# Shaping a nanobody against a VapC toxin

The starting design is a 124-residue nanobody whose three binding loops rest on a largely helical face of a bacterial VapC family toxin, part of a type II toxin-antitoxin system. All structures and binding effects described here are computed, not measured.

Target sequence: MKEYLLDTHTFLWSVSEPSKLSEKASEIIRDVSNVLYLSSASVWEIVIKHSLNRLEKTRHIEDIREFINDCIVQLQVTPLAITVADVLELSKLPYIHKDPFDRILVAQARVHDLTIITKDSSISRYKVRMVW

Starting nanobody: QVQLVESGGGLVQAGGSLRLSCAASERSVSYNPMGWFRQAPGKEREFVAAITYVLSITDYADSVKGRFTISRDNNKNTISLQMNSLKPEDTAVYYCAAFPLRYFDVSESSVAHWGQGTQVTVSS

Modelled complex:
Amino acid sequence: MKEYLLDTHTFLWSVSEPSKLSEKASEIIRDVSNVLYLSSASVWEIVIKHSLNRLEKTRHIEDIREFINDCIVQLQVTPLAITVADVLELSKLPYIHKDPFDRILVAQARVHDLTIITKDSSISRYKVRMVW
Amino acid sequence: QVQLVESGGGLVQAGGSLRLSCAASERSVSYNPMGWFRQAPGKEREFVAAITYVLSITDYADSVKGRFTISRDNNKNTISLQMNSLKPEDTAVYYCAAFPLRYFDVSESSVAHWGQGTQVTVSS
Repeated sequence: MKEYLLDTHTFLWSVSEPSKLSEKASEIIRDVSNVLYLSSASVWEIVIKHSLNRLEKTRHIEDIREFINDCIVQLQVTPLAITVADVLELSKLPYIHKDPFDRILVAQARVHDLTIITKDSSISRYKVRMVW
Repeated sequence: QVQLVESGGGLVQAGGSLRLSCAASERSVSYNPMGWFRQAPGKEREFVAAITYVLSITDYADSVKGRFTISRDNNKNTISLQMNSLKPEDTAVYYCAAFPLRYFDVSESSVAHWGQGTQVTVSS
């Protein structure tokens, strides 16, 4: 059993475009013995982008709350709340890029000793484990 | 205990149409990807079509693309297979299948629950 944190794109691709997942990411996600976390930050990012009509594959969704809940069930992900300790970990991160959603995912992965499943190579510039 | 119950099979002339339905007995499988396989006499069971609950994403075997349409009714916890332009080669027992949650690859070995099957016979 290993524990992983999905980045926002990985989560969305898992339900909308699984062909965009690498073979390795797909294997990890399929394996029911692995624990998959979904950060509240990713849910927040999705809600914002949906409100702005910037998620093409989900723009026809009438009830974003129902969609997110259904995704959580379908992928059997464990929601991961953002704590003060998670946020304070940001103070230890260099300013490599400015995306606040990616930065909090890195912080949470470090606090909780998680490996991030992400295609975004910019994440590799932080001291955090990642896989793709 | 999960039961998948197929209906709608029968005898039809080549070029005709049939609509298969599959009802799942429990809500716990209503979120699972679901689909259809078929087995002709003397042949291996083969994939036909699948559909996910979230976003209703479909996948089809090449041999049925453009002729068959899979759909899902969230209110009735059922999937359907509309089969148009039927050919004698489509003659088979059609099985409803439910895949485990998290599955993206719709292979026979991945199926978690099978239905009992319904016969479709296409005469020339």

Residues are numbered sequentially along each chain, not by an antibody scheme. Swapped residues always belong to the binder, and the residues they touch belong to the target.

Binder Y31 (CDR1) and Y53 (CDR2) lie against target D70. Also in CDR2, V54 and L55 cover a hydrophobic patch around target F67, while I57 meets target S16. In CDR3, R102 hydrogen-bonds to the target's backbone, flanked by L101, Y103 and F104.

## Y53T, R102L

Y53 rests on target D70, and R102 bonds to the backbone of I29, D31, N34, Q74, L75 and Q76. True or false: this mutant is expected to bind less well than the start.

Prediction: True, far less well. No reliable binding arrangement emerges. Leucine cannot make arginine's side-chain hydrogen bonds, a likely cost, though Y53T may contribute.

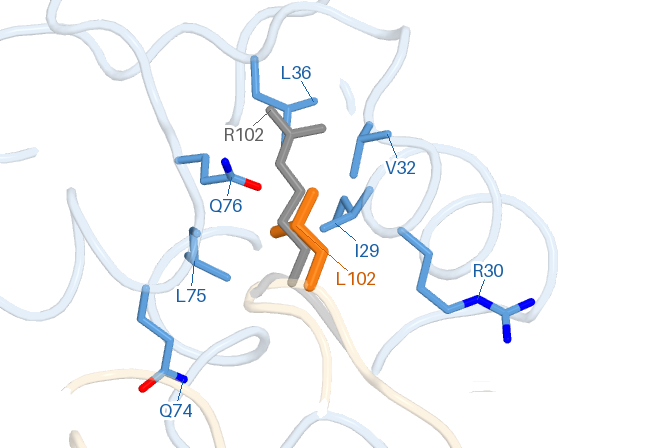
R102L laid onto the starting pose near target I29, L36 and Q76, with the old side chain gray, the new one orange and target residues blue. Dashes in these pictures mark polar contacts in a single prediction; the text goes by what most predictions agree on, which may be fewer bonds.

## Y31H, Y53R

Both tyrosines touch target D70, and Y31 also touches V73. Is it true that these swaps would leave binding unaffected?

Prediction: No, binding would rise. H31 adds a hydrogen bond to D70 and R53 a salt bridge, although binder F104 loses target S14 and P18. The acidic D70 probably prefers these new partners. This mutant becomes the best design so far.

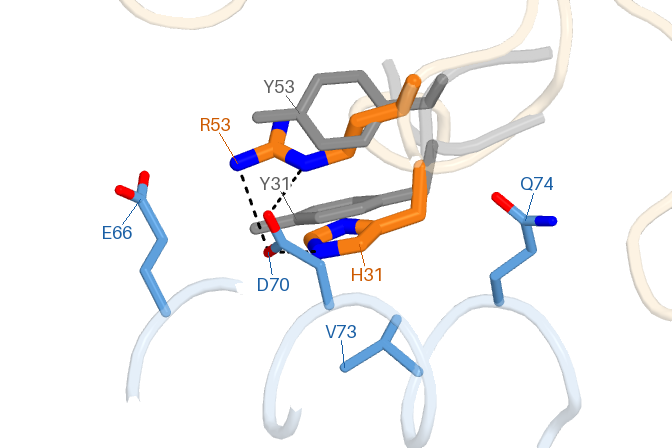
Y31H and Y53R beside target D70 and V73.

## L55I, I57V, L101W, Y103F

L55 contacts target S16, I61 and F67, while I57 grazes V15 and S16. L101 meets Q74 and Q76, and Y103 meets R30. How do these swaps alter the interaction?

Prediction: It is greatly diminished, with no dependable placement. Tryptophan's bulk or isoleucine's branching may fit poorly, but the four effects cannot be separated.

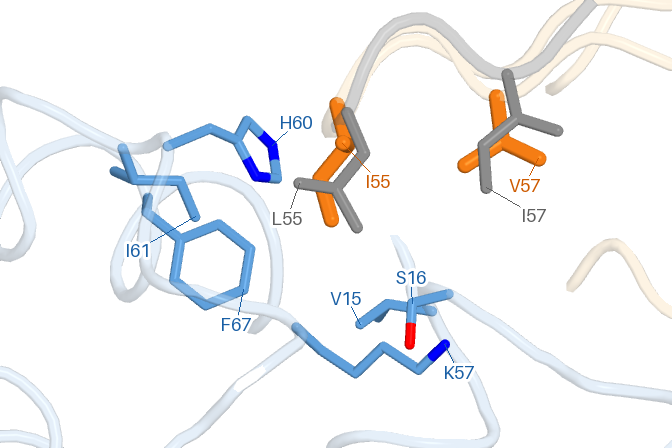
L55I and I57V near target S16, I61 and F67.

## R53Y, V54A, Y103F, D105E

R53 pairs with target D70, and V54 nestles among V15, F67, D70, C71 and Q74. In CDR3, Y103 leans on R30 and D105 forms a salt bridge with it. True or false: modelled binding falls below the best design so far.

Prediction: True, far below. The binder finds no settled position. Removing a charge pair while shrinking a well-packed valine plausibly undermines CDR2.

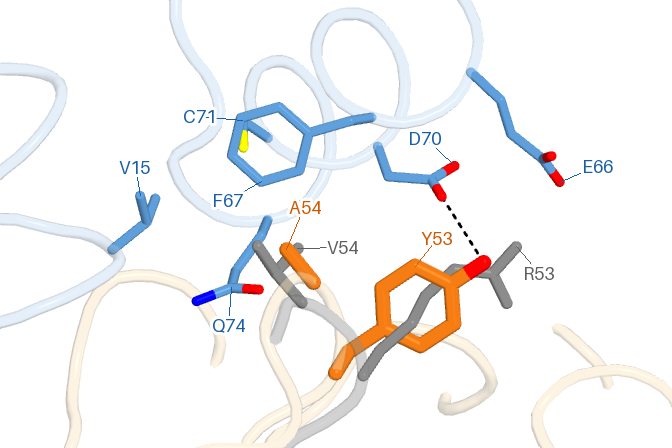
V54A and R53Y near target F67, D70 and Q74.

## H31L, R53G, L101I

H31 and R53 bond to target D70, while L101 lies against Q74 and Q76. Would binding be unaffected by these swaps?

Prediction: No, it would drop sharply. No convincing complex forms, perhaps because D70 loses both polar partners.

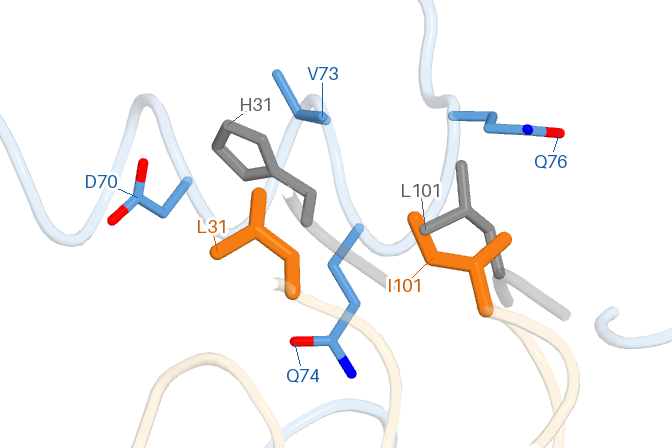
H31L and L101I with target D70, V73, Q74 and Q76.

## R53L, L55G, I57M, L101I

R53 pairs with target D70, and L55 covers S16, I61 and F67. I57 skims V15 and S16, and L101 touches Q74 and Q76. What happens to the interaction?

Prediction: It is greatly diminished. The placement is uncertain, but losing both a salt bridge and leucine's packing at 55 is a reasonable explanation.

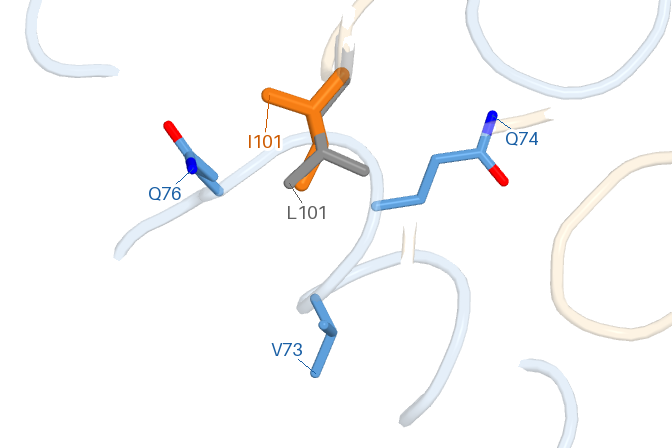
L101I beside target V73, Q74 and Q76.

## V54T, L101S

V54 sits against target V15, F67 and C71, among others, and L101 against Q74 and Q76. True or false: the mutant is predicted to bind less well.

Prediction: True, by a wide margin, and it has no reliable pose. Both swaps put hydroxyls where hydrocarbon packs, which may carry a penalty for shedding water.

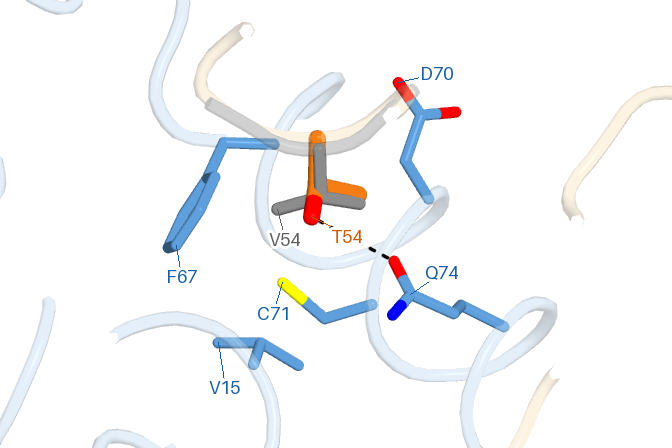
V54T among target V15, F67 and C71.

## L55I, I57F

L55 touches target S16, I61 and F67, while I57 only brushes V15 and S16. Is it true that binding would stay the same?

Prediction: No, it would drop steeply. I55 keeps S16 and F67 but loses I61. F57 reaches P18, and binder F104 gains target S14, P18 and I29. These contacts do not readily explain so large a loss.

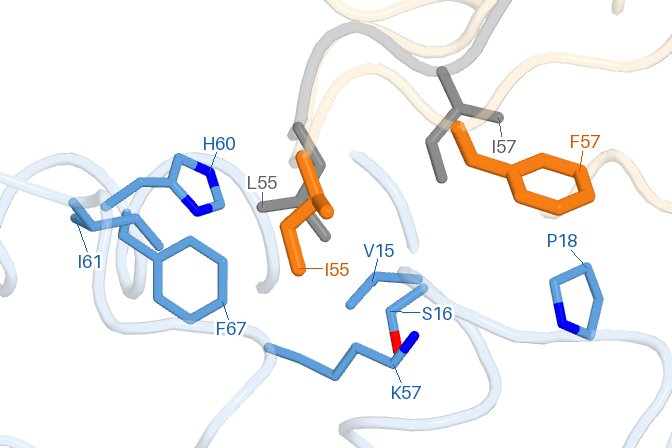
L55I and I57F near target S16, P18, I61 and F67.

## R53Y, L55V, Y103W

R53 bridges to target D70, L55 reaches I61 and F67, and Y103 rests on R30. How does the interaction change?

Prediction: It is diminished. Y53 touches D70 without a salt bridge, V55 reaches only V15 and S16, and W103 still meets just R30. The lost charge and shorter reach are the likely costs.

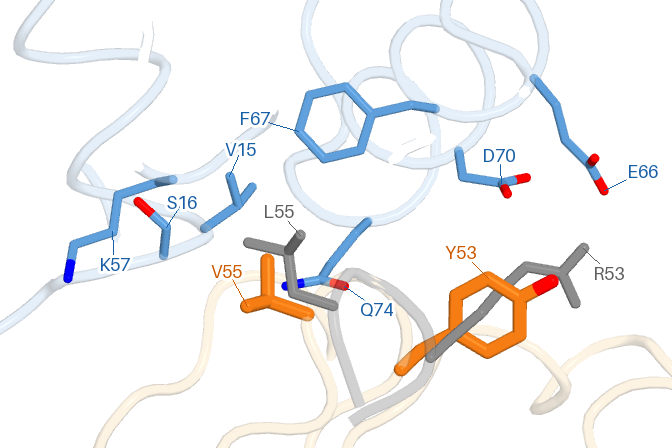
L55V and R53Y with target S16, F67 and D70.

## H31N, L55I, Y103L

H31 hydrogen-bonds to target D70, L55 lies on the F67 patch, and Y103 contacts R30. True or false: computed binding no longer matches the best design so far.

Prediction: True, it is much weaker. Without a trustworthy pose, contacts cannot show which swap is responsible.

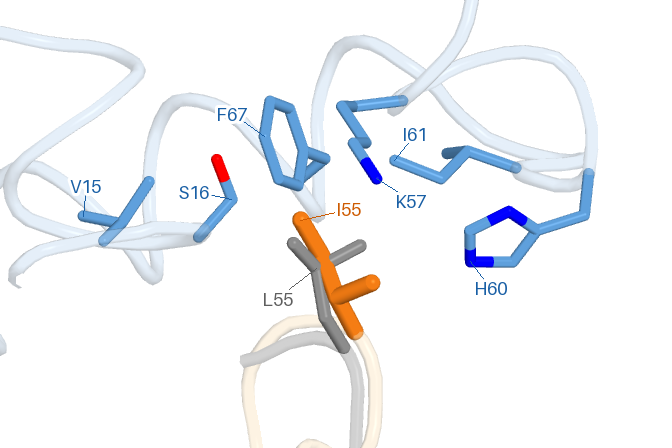
L55I near target S16, I61 and F67.

## L55Q, D105E

L55 contacts target S16, I61 and F67, and D105 pairs with R30. Would these swaps leave binding unchanged?

Prediction: No, it would fall greatly, leaving no clear placement. Polar glutamine may suit the hydrophobic patch poorly, though the longer glutamate could also matter.

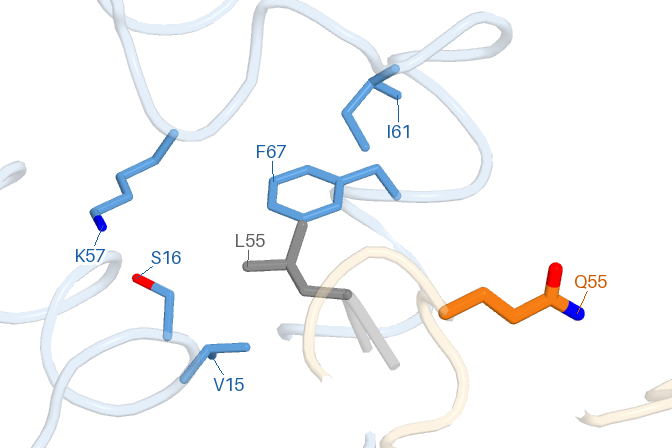
L55Q beside target V15, I61 and F67.

## S56L, Y103L, F104L

In the best design so far, Y103 touches only target R30, while S56 (CDR2) and F104 make no consistent contact. How do these leucines alter the interaction?

Prediction: It is enhanced. L103 settles among target S14, L21, S26, I29 and R30, and L104 makes a backbone hydrogen bond to R30. Binder R102 gains a hydrogen bond to Q76, D105 loses its salt bridge, and L56 finds no steady partner. Leucine at 103 seems to enter a hollow that tyrosine does not. All three swaps carry forward.

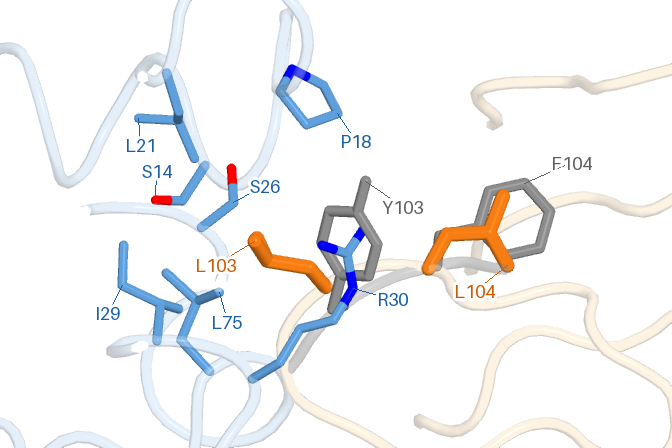
Y103L and F104L near target L21, I29 and R30.

## I57V, L103Y

I57 grazes target V15 and S16, and L103 fills the hollow by L21 and I29. True or false: this mutant is expected to bind less well.

Prediction: True. Y103 touches only R30, and the new hydrogen bonds from binder R102 and L104 disappear, although V54 gains one to target Q74. V57 grazes the same residues as before, so position 103 is the likelier cause.

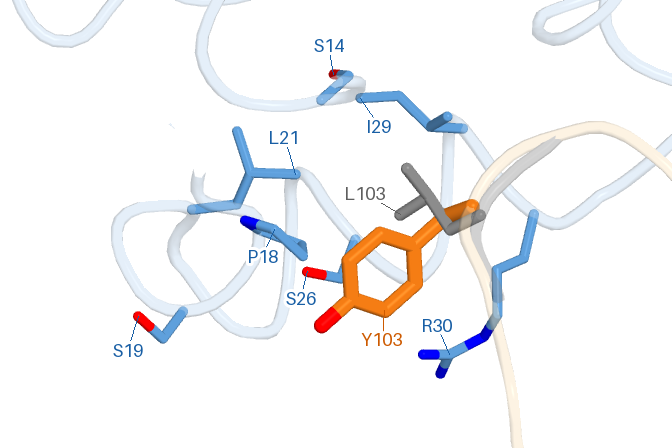
L103Y beside target L21, S26, I29 and R30.

## V54T, I57V, R102S, L104E

V54 occupies the target's F67 patch, and I57 skims V15 and S16. R102 bonds to several backbone sites, and L104 bonds through its backbone to R30. Is it true that binding would be unaffected?

Prediction: No, it would drop heavily, with no credible pose. Serine is probably too short for arginine's network, though the other swaps may add to the loss.

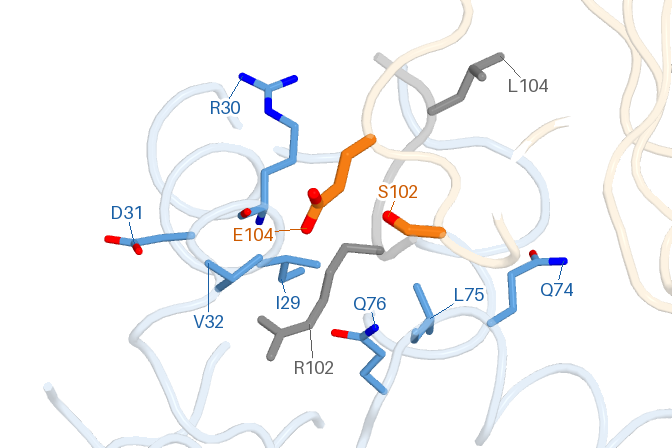
R102S and L104E near target I29, R30, D31 and Q76.

## I57V, P100R, V106T, A112V

I57 lightly touches target V15 and S16, while P100, V106 and A112 in CDR3 have no lasting contact. What do these swaps do to the interaction?

Prediction: It is enhanced. V57 now rests on S16, and binder V54 gains a backbone hydrogen bond to target Q74. The new CDR3 residues still lack steady contacts, so any contribution is presumably indirect, perhaps through loop shape. All four swaps carry forward.

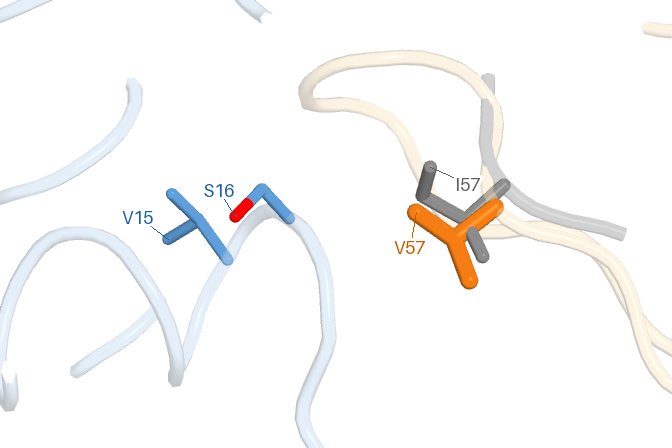
I57V beside target V15 and S16.

## R53Y, L55G, F99L

R53 pairs with target D70, and L55 now covers V15, S16 and F67. F99 in CDR3 has no regular contact. True or false: predicted binding weakens.

Prediction: True. Y53 touches D70 and Q74 without a salt bridge, and G55 has no steady contact. Binder H31 loses D70, and V54 loses V15. Binder L56 moves onto S16 and F67, and V57 reaches P18, which may cushion the loss.

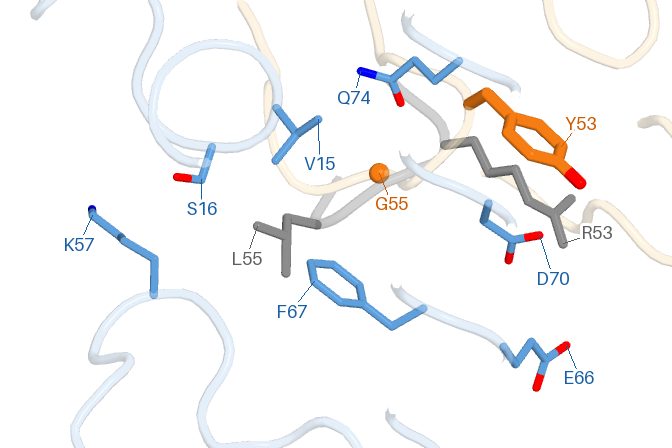
R53Y and L55G near target S16, F67 and D70.

## H31M, L103R, L104H

H31 bonds to target D70, L103 occupies the hollow beside R30, and L104's backbone bonds to R30. Would binding be unaffected?

Prediction: No, it would drop sharply. M31 keeps its packing but loses the hydrogen bond, R103 lies close to the likewise positive R30, and H104 merely brushes S14 and P18. Binder R53 loses its packing on D70, and R102 its bond to Q76. Repulsion and lost hydrogen bonds probably combine.

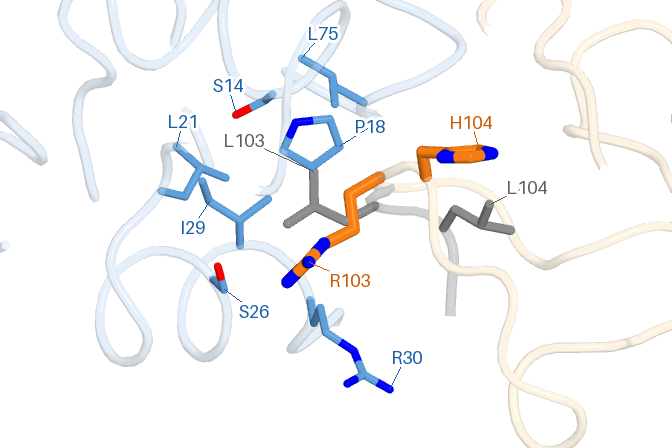
L103R and L104H near target S14, P18 and R30.

## The resulting design

The best design overall carries Y31H, Y53R, S56L, I57V, P100R, Y103L, F104L, V106T and A112V. It is predicted to bind far better than the start, with a confidently modelled interface.

Final sequence: QVQLVESGGGLVQAGGSLRLSCAASERSVSHNPMGWFRQAPGKEREFVAAITRVLLVTDYADSVKGRFTISRDNNKNTISLQMNSLKPEDTAVYYCAAFRLRLLDTSESSVVHWGQGTQVTVSS

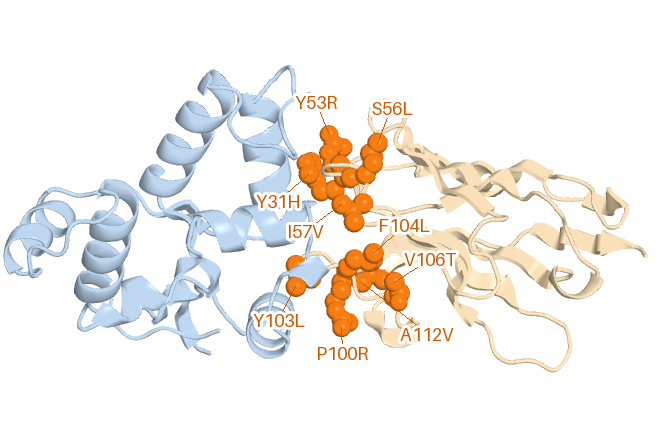
The final complex, with the target pale blue, the binder pale orange and side chains that differ from the start as orange spheres.

## What this target wants

Every mutant combines swaps, so preferences at single positions are inferences.

The predictions favor polar partners for target D70: a hydrogen-bonding histidine at binder position 31 and a positive arginine at 53. Beside them, hydrophobic V54 and L55 suit the target's V15 and F67 patch. In CDR3, they favor R102 for its long reach to the target's backbone, L101 against target Q76, and L103 in the hollow by target L21 and I29, with L104's backbone bonding to target R30.

They argue against stripping D70 of its partners, replacing binder R102, or putting smaller or polar residues at 54 and 55. Even isoleucine at 55 appears only in mutants predicted to be much weaker. At 103, tyrosine and tryptophan miss the hollow, and a positive charge beside target R30 is best avoided.